The target is a bacterial nucleotidyltransferase.

Target sequence: MKKDPRVYLLHIRDALSCIERYTKKGEASFFSDEKTQDAVIYNLAIIGEAVKKLPKSLREEYASIPWKKIAGMRDVVIHDYDSTEIPKIWNVVHRDLPVLRETIEKLLEEHPSKE

Starting minibinder sequence: SEEEEEIDEEELEELERKFLEYLRELEELQREGRLEFEMRQEPEAIRLRARFIDPSNPEDPEVMDVPVPLEYAARYLVFPLRIMIKYARAAQ

Here is the predicted structure of the unmutated complex.
């Protein structure tokens, strides 16, 4: 049974907020703190899962978002990552997530609660 | 390119083994006084919460509070458990 896409948009937004909180101290802090890295990577996996559950039509409407790259981040998490993956993680956080945040907020406005 | 299956049987069995192993480790760490851990099912999530015990600073314990949406729990519940174990062991 398919859920309202708003459910997945909210999962993405909440995970983005967690990542933003964990990375607030900046790049140097992120690269030096394994606990922060682990927490960010977990939330990226949640984003990747939720992105895969969004209807294709929504993803196609915002084709400037690298949906496949973002969804693929879950595979990094699932298959045990090592330190060589950390620069890739930071690249996604720094480059891709801010644009994703803007798009998610817009999509939430376009898909209001059905109450 | 197609809708893939979420988890095959072998992968699910391995995740279940890790889950039970990590719960056992967390229970042991709790018995040793290294953390206080709880797992609670909420309507839409499994909530994991840990308070990390630092005898030198008991009035400001670190808390990790992680909701895992039910839709992702089969695959992702093990991750916050592993993180909690790692952090509890690193705090000496």
């Amino acid at each position: 049974m398919k859920k309202d896409p708003r459910v997945y948009l909210l999962h993405i937004r909440d995970a983005l907020s967690c990542i933003e909180r964990y990375t607030k101290k900046g790049e140097a802090s992120f690269f030096s703190d394994e606990k922060t890295q682990d927490a960010v990577i977990y939330n990226l996996a949640i984003i990747g899962e939720a992105v895969k559950k969004l209807p294709k039509s929504l993803r196609e409407e915002y084709a400037s978002i690298p949906w496949k790259k973002i969804a693929g981040m879950r595979d990094v998490v699932i298959h045990d990552y090592d330190s060589t993956e950390i620069p890739k993680i930071w690249n996604v956080v720094h480059r891709d997530l801010p644009v994703l945040r803007e798009t998610i907020e817009k999509l939430l406005e376009e898909h209001p609660s059905k109450e | 390119s197609e809708e893939e299956e979420e988890i095959d049987e072998e992968e699910l069995e391995e995740l279940e083994r890790k889950f039970l192993e990590y719960l056992r480790e967390l229970e042991e760490l709790q018995r040793e006084g290294r953390l206080e851990f709880e797992m609670r099912q909420e309507p839409e999530a499994i909530r994991l919460r840990a308070r990390f015990i630092d005898p030198s600073n008991p009035e400001d314990p670190e808390v990790m509070d992680v909701p895992v949406p039910l839709e992702y729990a089969a695959r992702y519940l093990v991750f916050p458990l592993r993180i909690m174990i790692k952090y509890a062991r690193a705090a000496q």

Nothing was measured in a laboratory: every structure and every effect described here is a computed prediction.

The first variant changed Y to F at position 72, in a binder loop. The tyrosine had hydrogen-bonded to target H11 and lain against H11, I46, E49, A50 and K53. The mutation raised the predicted affinity, and this variant became the current lead. The phenylalanine kept the last three contacts, and the binder shifted, bringing its P69 onto target I46 while giving up salt bridges to target K35 and D80. The gain may have come from this reseating more than from the ring itself.

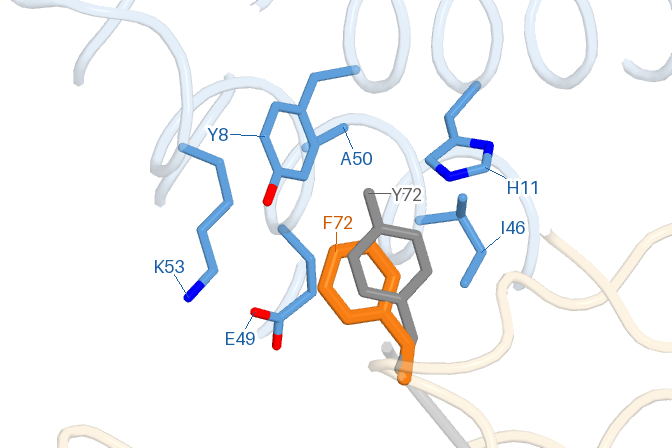
Y to F at position 72, with the old side chain in gray, the new one in orange, and target Y8, H11, I46, E49, A50 and K53 in blue. Only one of the repeated predictions is pictured each time, with dashes for its possible hydrogen bonds; some don't hold up in repeat predictions, and the text doesn't count them.

The next variant combined F to K at position 72 with Y to S at position 76. F72 had rested on target E49, A50 and K53, while Y76, in the binder's second helix, had covered target Y42, A45, I46 and E49 and hydrogen-bonded to E49. Relative to the current lead, the pair was predicted to strongly disfavor complex formation. No reliable binding arrangement emerged. Removing two aromatic rings probably stripped away central packing, though their shares could not be separated.

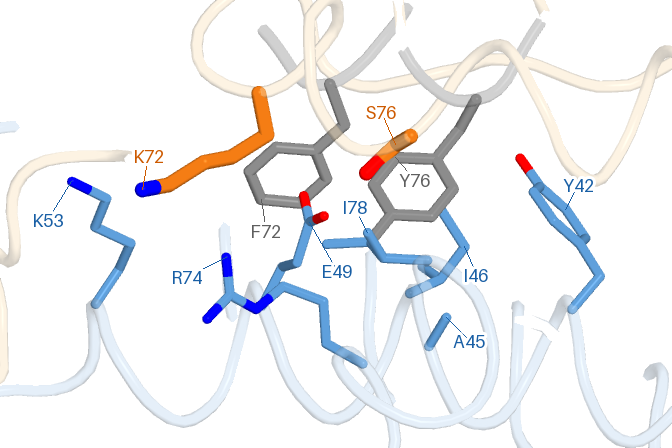
F to K at position 72 and Y to S at position 76, with target Y42, A45, I46, E49 and K53.

Three mutations followed: E to R at position 44, R to Q at position 75 and F to I at position 79. Loop residue E44 had grazed target V7 and H11; in the second helix, R75 had leaned on target I78 near the like-charged R74, and F79 on target V77. Predicted binding was impaired. In a shifted pose, R44 met target L10, Q75 only brushed R74, and I79 touched Y42 and V77. Binder E71 also lost its hold on target Y8, and no single mutation could be blamed.

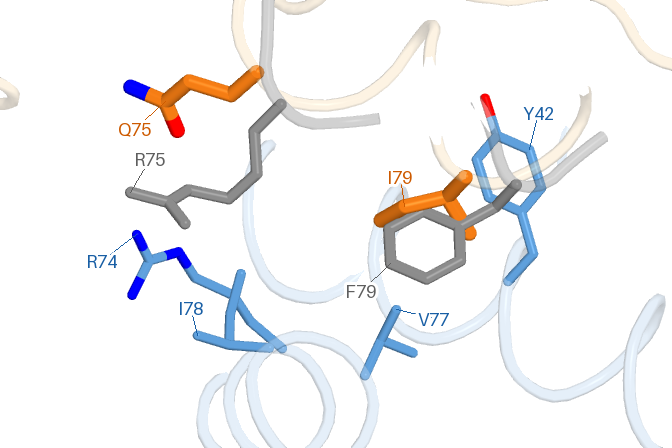
R to Q at position 75 and F to I at position 79, with target Y42, R74, V77 and I78.

P to S at position 69 replaced a proline in the binder's third strand that sat against target H11 and I46. Introducing it sharply lowered the predicted affinity, and the binder could no longer be placed with confidence. The proline likely supplied both a nonpolar surface and a restrained backbone, neither of which serine offers.

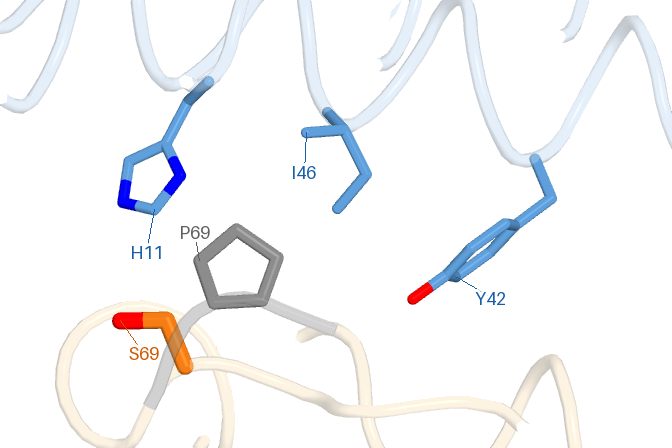
P to S at position 69, with target H11, Y42 and I46.

F to D at position 72 exchanged the ring lying on target E49, A50 and K53 for a short acid. In the prediction, it heavily disfavored complex formation, leaving no dependable pose. Aspartate presumably forfeited the packing while bringing a negative charge near target E49.

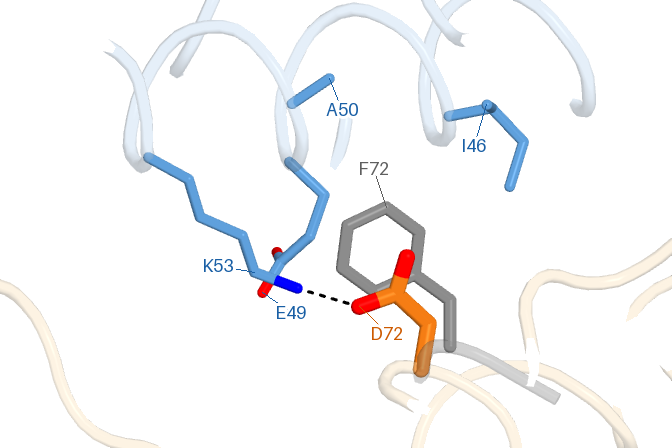
F to D at position 72, with target I46, E49, A50 and K53.

E to Q at position 5 neutralized a binder loop residue that formed a salt bridge with target R74. Computed binding was preserved, and the current lead was retained. The glutamine merely skimmed target K52, suggesting that the salt bridge had contributed little.

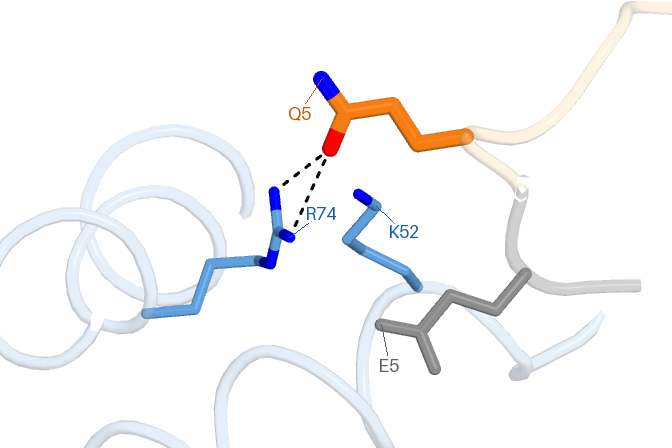
E to Q at position 5, with the old binder laid onto the new pose beside target K52 and R74.

Another variant made E to D at position 4, P to T at position 67 and Y to H at position 87. Loop residue E4 had lacked a steady partner, strand residue P67 had grazed target D14 and Y42, and helix residue Y87 had rested on target K35. Together the mutations raised the predicted affinity and were carried forward. D4 hardly reached target R74, but T67 made a backbone hydrogen bond to target Y42, and H87 lay against target E34 and K35 while hydrogen-bonding to D38. Binder E62 and M64 also closed on K35. Either new hydrogen bond, or this added packing, could have helped.

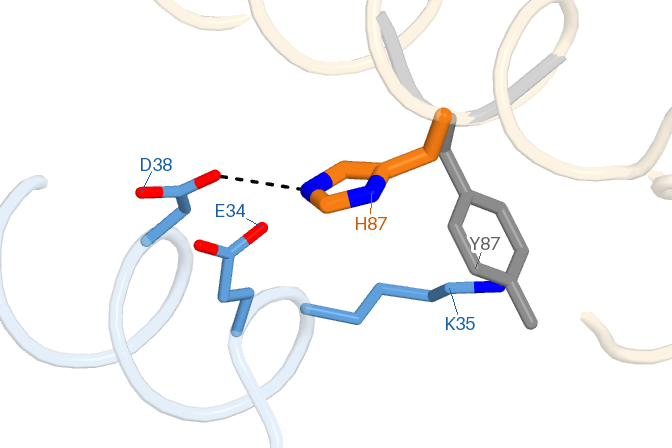
Y to H at position 87, with the old binder laid onto the new pose beside target E34, K35 and D38.

E to I at position 71 was paired with R to Q at position 82. Loop residue E71 had touched target Y8, and helix residue R82 had formed a salt bridge with target D80. Relative to the current lead, the pair seemed to favor the modelled complex, and both were kept. I71 spanned target Y8 and H11, whereas Q82 made no lasting contact. A branched hydrocarbon plausibly suited those two rings better than glutamate, although it was not tested alone.

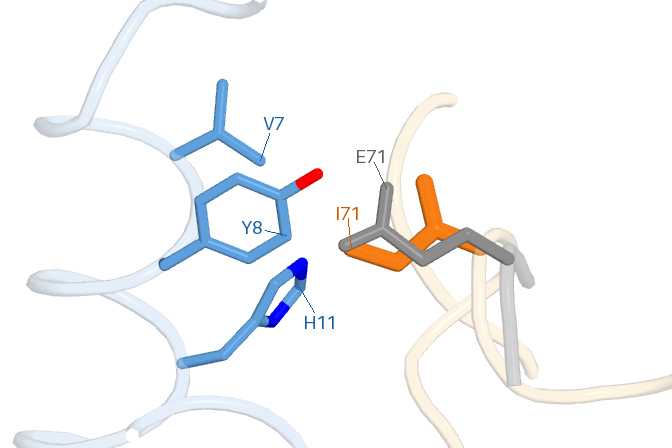
E to I at position 71, with target V7, Y8 and H11.

Next came E to L at position 2, E to Y at position 3 and V to L at position 66. Only V66, in the third strand, had engaged the target, at Y42. Predicted binding improved, making this the current lead. Positions 2 and 3 stayed unengaged, while L66 reached both target A39 and Y42, and binder F79 also settled on Y42. Fuller packing by the longer leucine was the likeliest explanation.

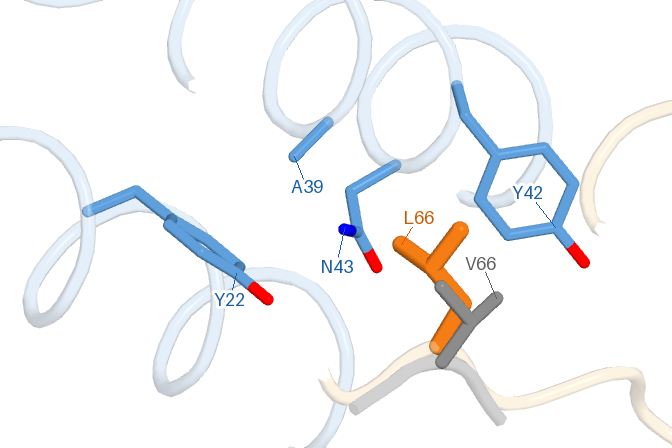
V to L at position 66, with target Y22, A39, Y42 and N43.

D to Q at position 4, which had no stable contact, accompanied P to K at position 69, the proline on target H11 and I46. Introducing them greatly lowered the expected affinity. Q4 remained free, while K69 retained both contacts and added a hydrogen bond to H11 and a salt bridge with target D14. These contacts did not explain the loss. As with serine, the proline's rigidity may have been missed, and binder Y76 did slip off target I46.

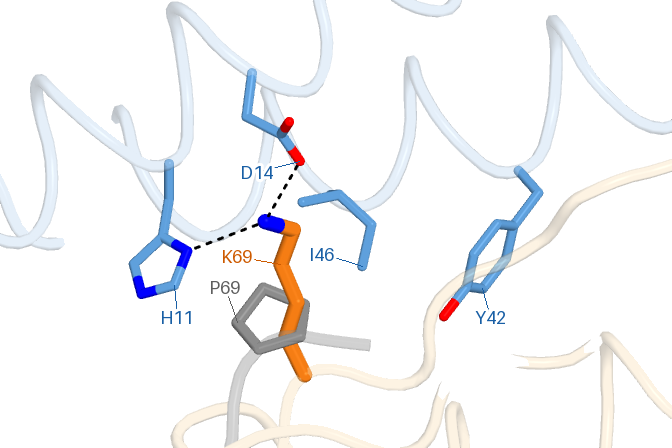
P to K at position 69, with target H11, D14, Y42 and I46.

H to F at position 87 replaced the histidine that lay on target E34 and K35 and hydrogen-bonded to D38. The mutation was predicted to disfavor complex formation. Phenylalanine touched all three residues but could form no such bond. This charged patch appeared to prefer a ring that bonded to D38, which the original tyrosine had not done either.

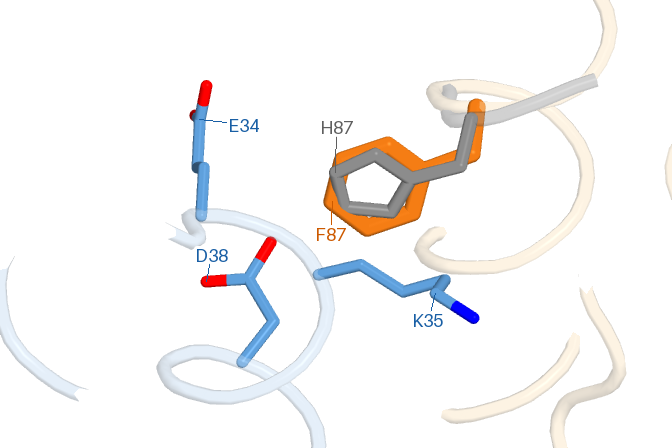
H to F at position 87, with target E34, K35 and D38.

One variant joined S to K at position 56, D to E at position 65 and L to V at position 66. Loop residue S56 had no steady contact, D65 had a backbone hydrogen bond to target Y22, and L66 covered target A39 and Y42. Modelled binding was severely impaired. K56 found no partner and E65 kept the backbone bond, but V66 no longer reached A39. That again pointed toward leucine at position 66, although one lost contact might not account for so large a drop.

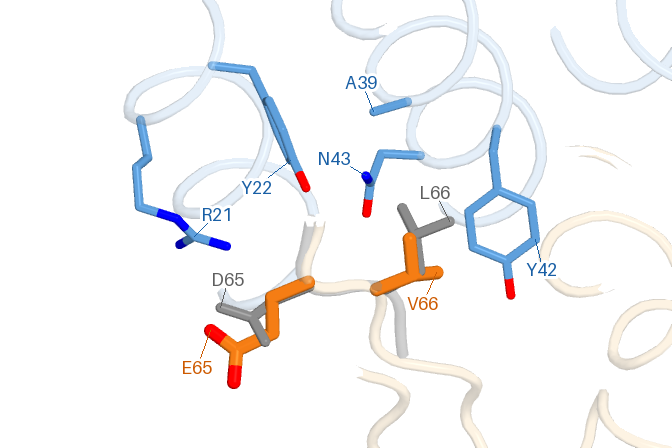
D to E at position 65 and L to V at position 66, with target R21, Y22, A39, Y42 and N43.

In the second helix, I to Y at position 83 came with K to D at position 86. I83 had rested on target D38, and K86 had formed salt bridges with target E34 and D38. The pair lowered the predicted affinity. Y83 still touched D38, but D86 disengaged. Reversing a charge opposite two acids was the probable cause, though the bulkier tyrosine may have contributed.

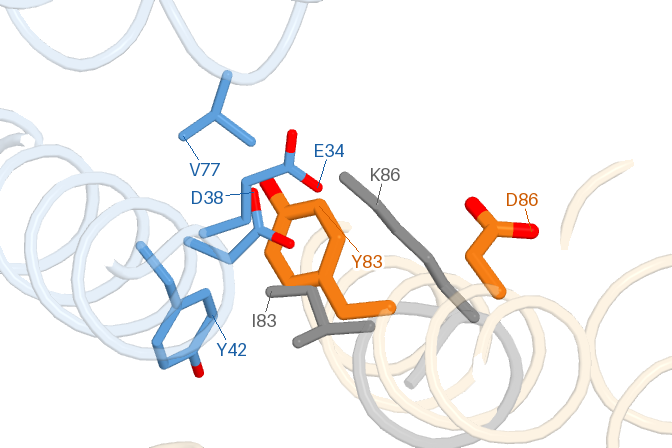
I to Y at position 83 and K to D at position 86, with target E34, D38, Y42 and V77.

I to T at position 71, F to Y at position 72 and Y to W at position 76 were tried together. I71 had covered target Y8 and H11; F72, target Y8, E49, A50 and K53; and Y76, target A45, I46 and E49, with a hydrogen bond to E49. Predicted complex formation seemed about unaffected, so the current lead stood. T71 traded its packing for a hydrogen bond to target K3, Y72 bonded to target H11, and W76 kept the tyrosine's contacts while extending to target R74, V77 and I78. Gains and losses may have cancelled.

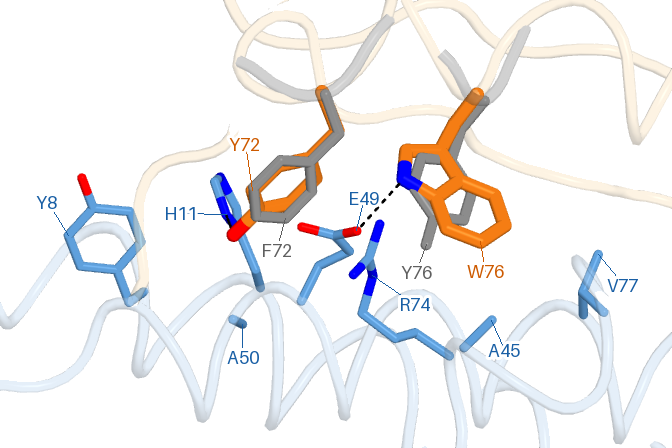
F to Y at position 72 and Y to W at position 76, with target Y8, H11, A45, E49, A50, R74 and V77.

The following variant carried D to L at position 65, V to A at position 68 and F to W at position 72. In the third strand, D65 had a backbone bond to target Y22 and V68 grazed target Y42, while F72 lay among target Y8, E49, A50 and K53. Computed binding was greatly impaired. L65 and A68 kept their predecessors' contacts, and W72 gained target H11 but lost K53. The contacts left the size of the effect unexplained; tryptophan may have been too bulky, or the strand mutations may have unsettled the binder's fold.

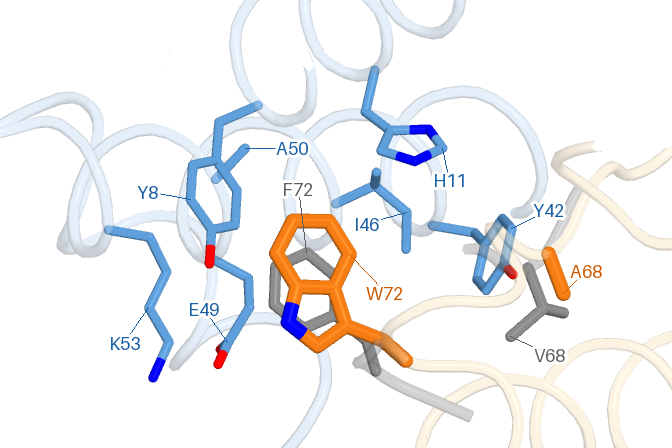
V to A at position 68 and F to W at position 72, with target Y8, H11, Y42, E49, A50 and K53.

Y to E at position 3 and E to K at position 44 altered two binder loops, where Y3 had no lasting contact and E44 skimmed target H11. Introducing them kept the predicted affinity about level, and neither was adopted. E3 was likewise unengaged and K44 still skimmed H11, consistent with both positions being peripheral.

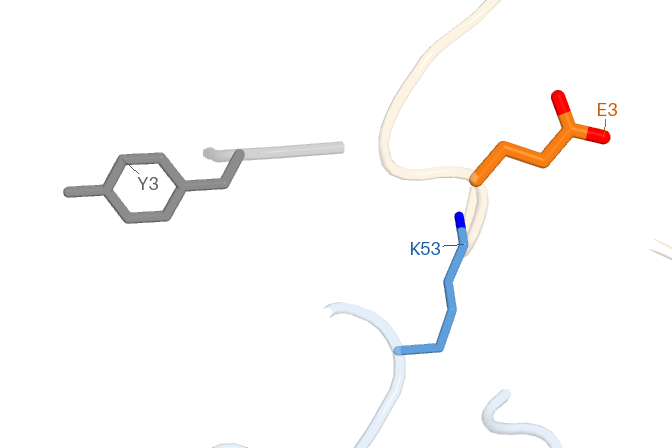
Y to E at position 3, with the old binder laid onto the new pose and target K53 drawn.

E to S at position 44 was then combined with M to E at position 64. E44 had brushed target H11, and strand residue M64 had lain on target K35. Relative to the current lead, the pair was predicted to disfavor complex formation. S44 brushed H11 as before, but E64 made only glancing contact with target Y22, K35 and A39, and binder F52 also left K35. Position 64 apparently served better by covering the lysine's hydrocarbon stem than by offering an opposite charge.

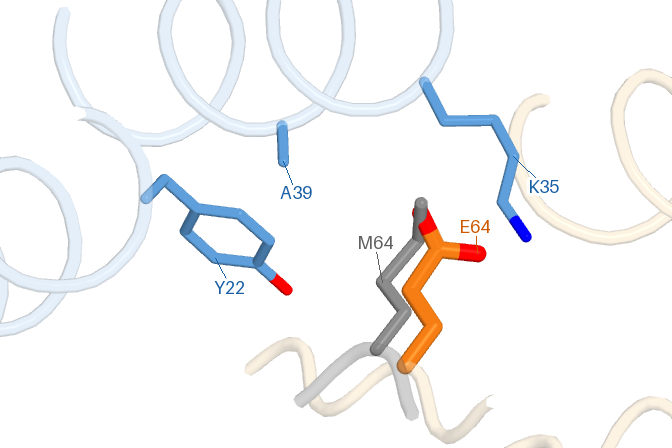
M to E at position 64, with target Y22, K35 and A39.

I to L at position 7, in a loop, and L to M at position 23, in the first helix, accompanied F to Y at position 72. Only F72 had steadily touched the target, at Y8, E49, A50 and K53. Predicted binding was preserved, and the current lead remained. L7 and M23 stayed unengaged, while Y72 hydrogen-bonded to target H11 and lay against H11, I46, E49 and A50. Phenylalanine's earlier advantage over tyrosine thus seemed to depend on the surrounding design.

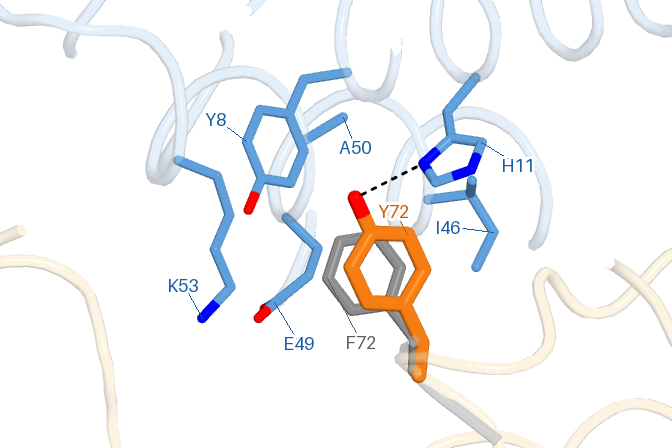
F to Y at position 72, with target Y8, H11, I46, E49, A50 and K53.

The best design overall was the ninth variant, predicted to bind far better than the start and with a confidently modelled interface. It carried the new residues L2, Y3, D4, L66, T67, I71, F72, Q82 and H87.

Final sequence: SLYDEEIDEEELEELERKFLEYLRELEELQREGRLEFEMRQEPEAIRLRARFIDPSNPEDPEVMDLTVPLIFAARYLVFPLQIMIKHARAAQ

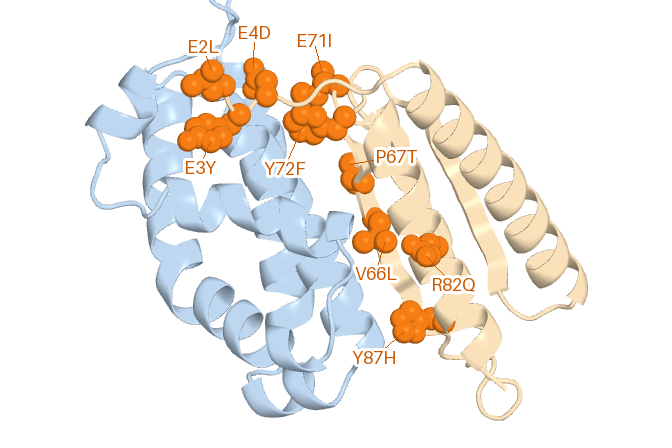
The whole final complex, with the target in pale blue, the binder in pale orange and side chains that differ from the start as orange spheres.

Against this target, the predictions favored a largely nonpolar center: leucine at binder position 66 over target A39 and Y42, proline at 69 on H11 and I46, and isoleucine at 71 on Y8 and H11. Around target E49 they favored aromatic rings, with phenylalanine or, in later designs, tyrosine at 72, and tyrosine at 76, where tryptophan was tolerated in one combination. Binder F79 and P80 completed the cover of target Y42, and positions 65 and 67 added backbone hydrogen bonds. At the target's charged patch of E34, K35 and D38, the preferred partners were methionine at 64, a positive lysine at 86 and a hydrogen-bonding histidine at 87.

The predictions argued against replacing the proline at 69, putting a charge at 72 or using a purely nonpolar ring at 87. Less directly, from combined mutations, they disfavored acids at 64 and 86, a shorter side chain at 66, tryptophan at 72 and serine at 76. The salt bridges from binder positions 5 and 82 appeared dispensable.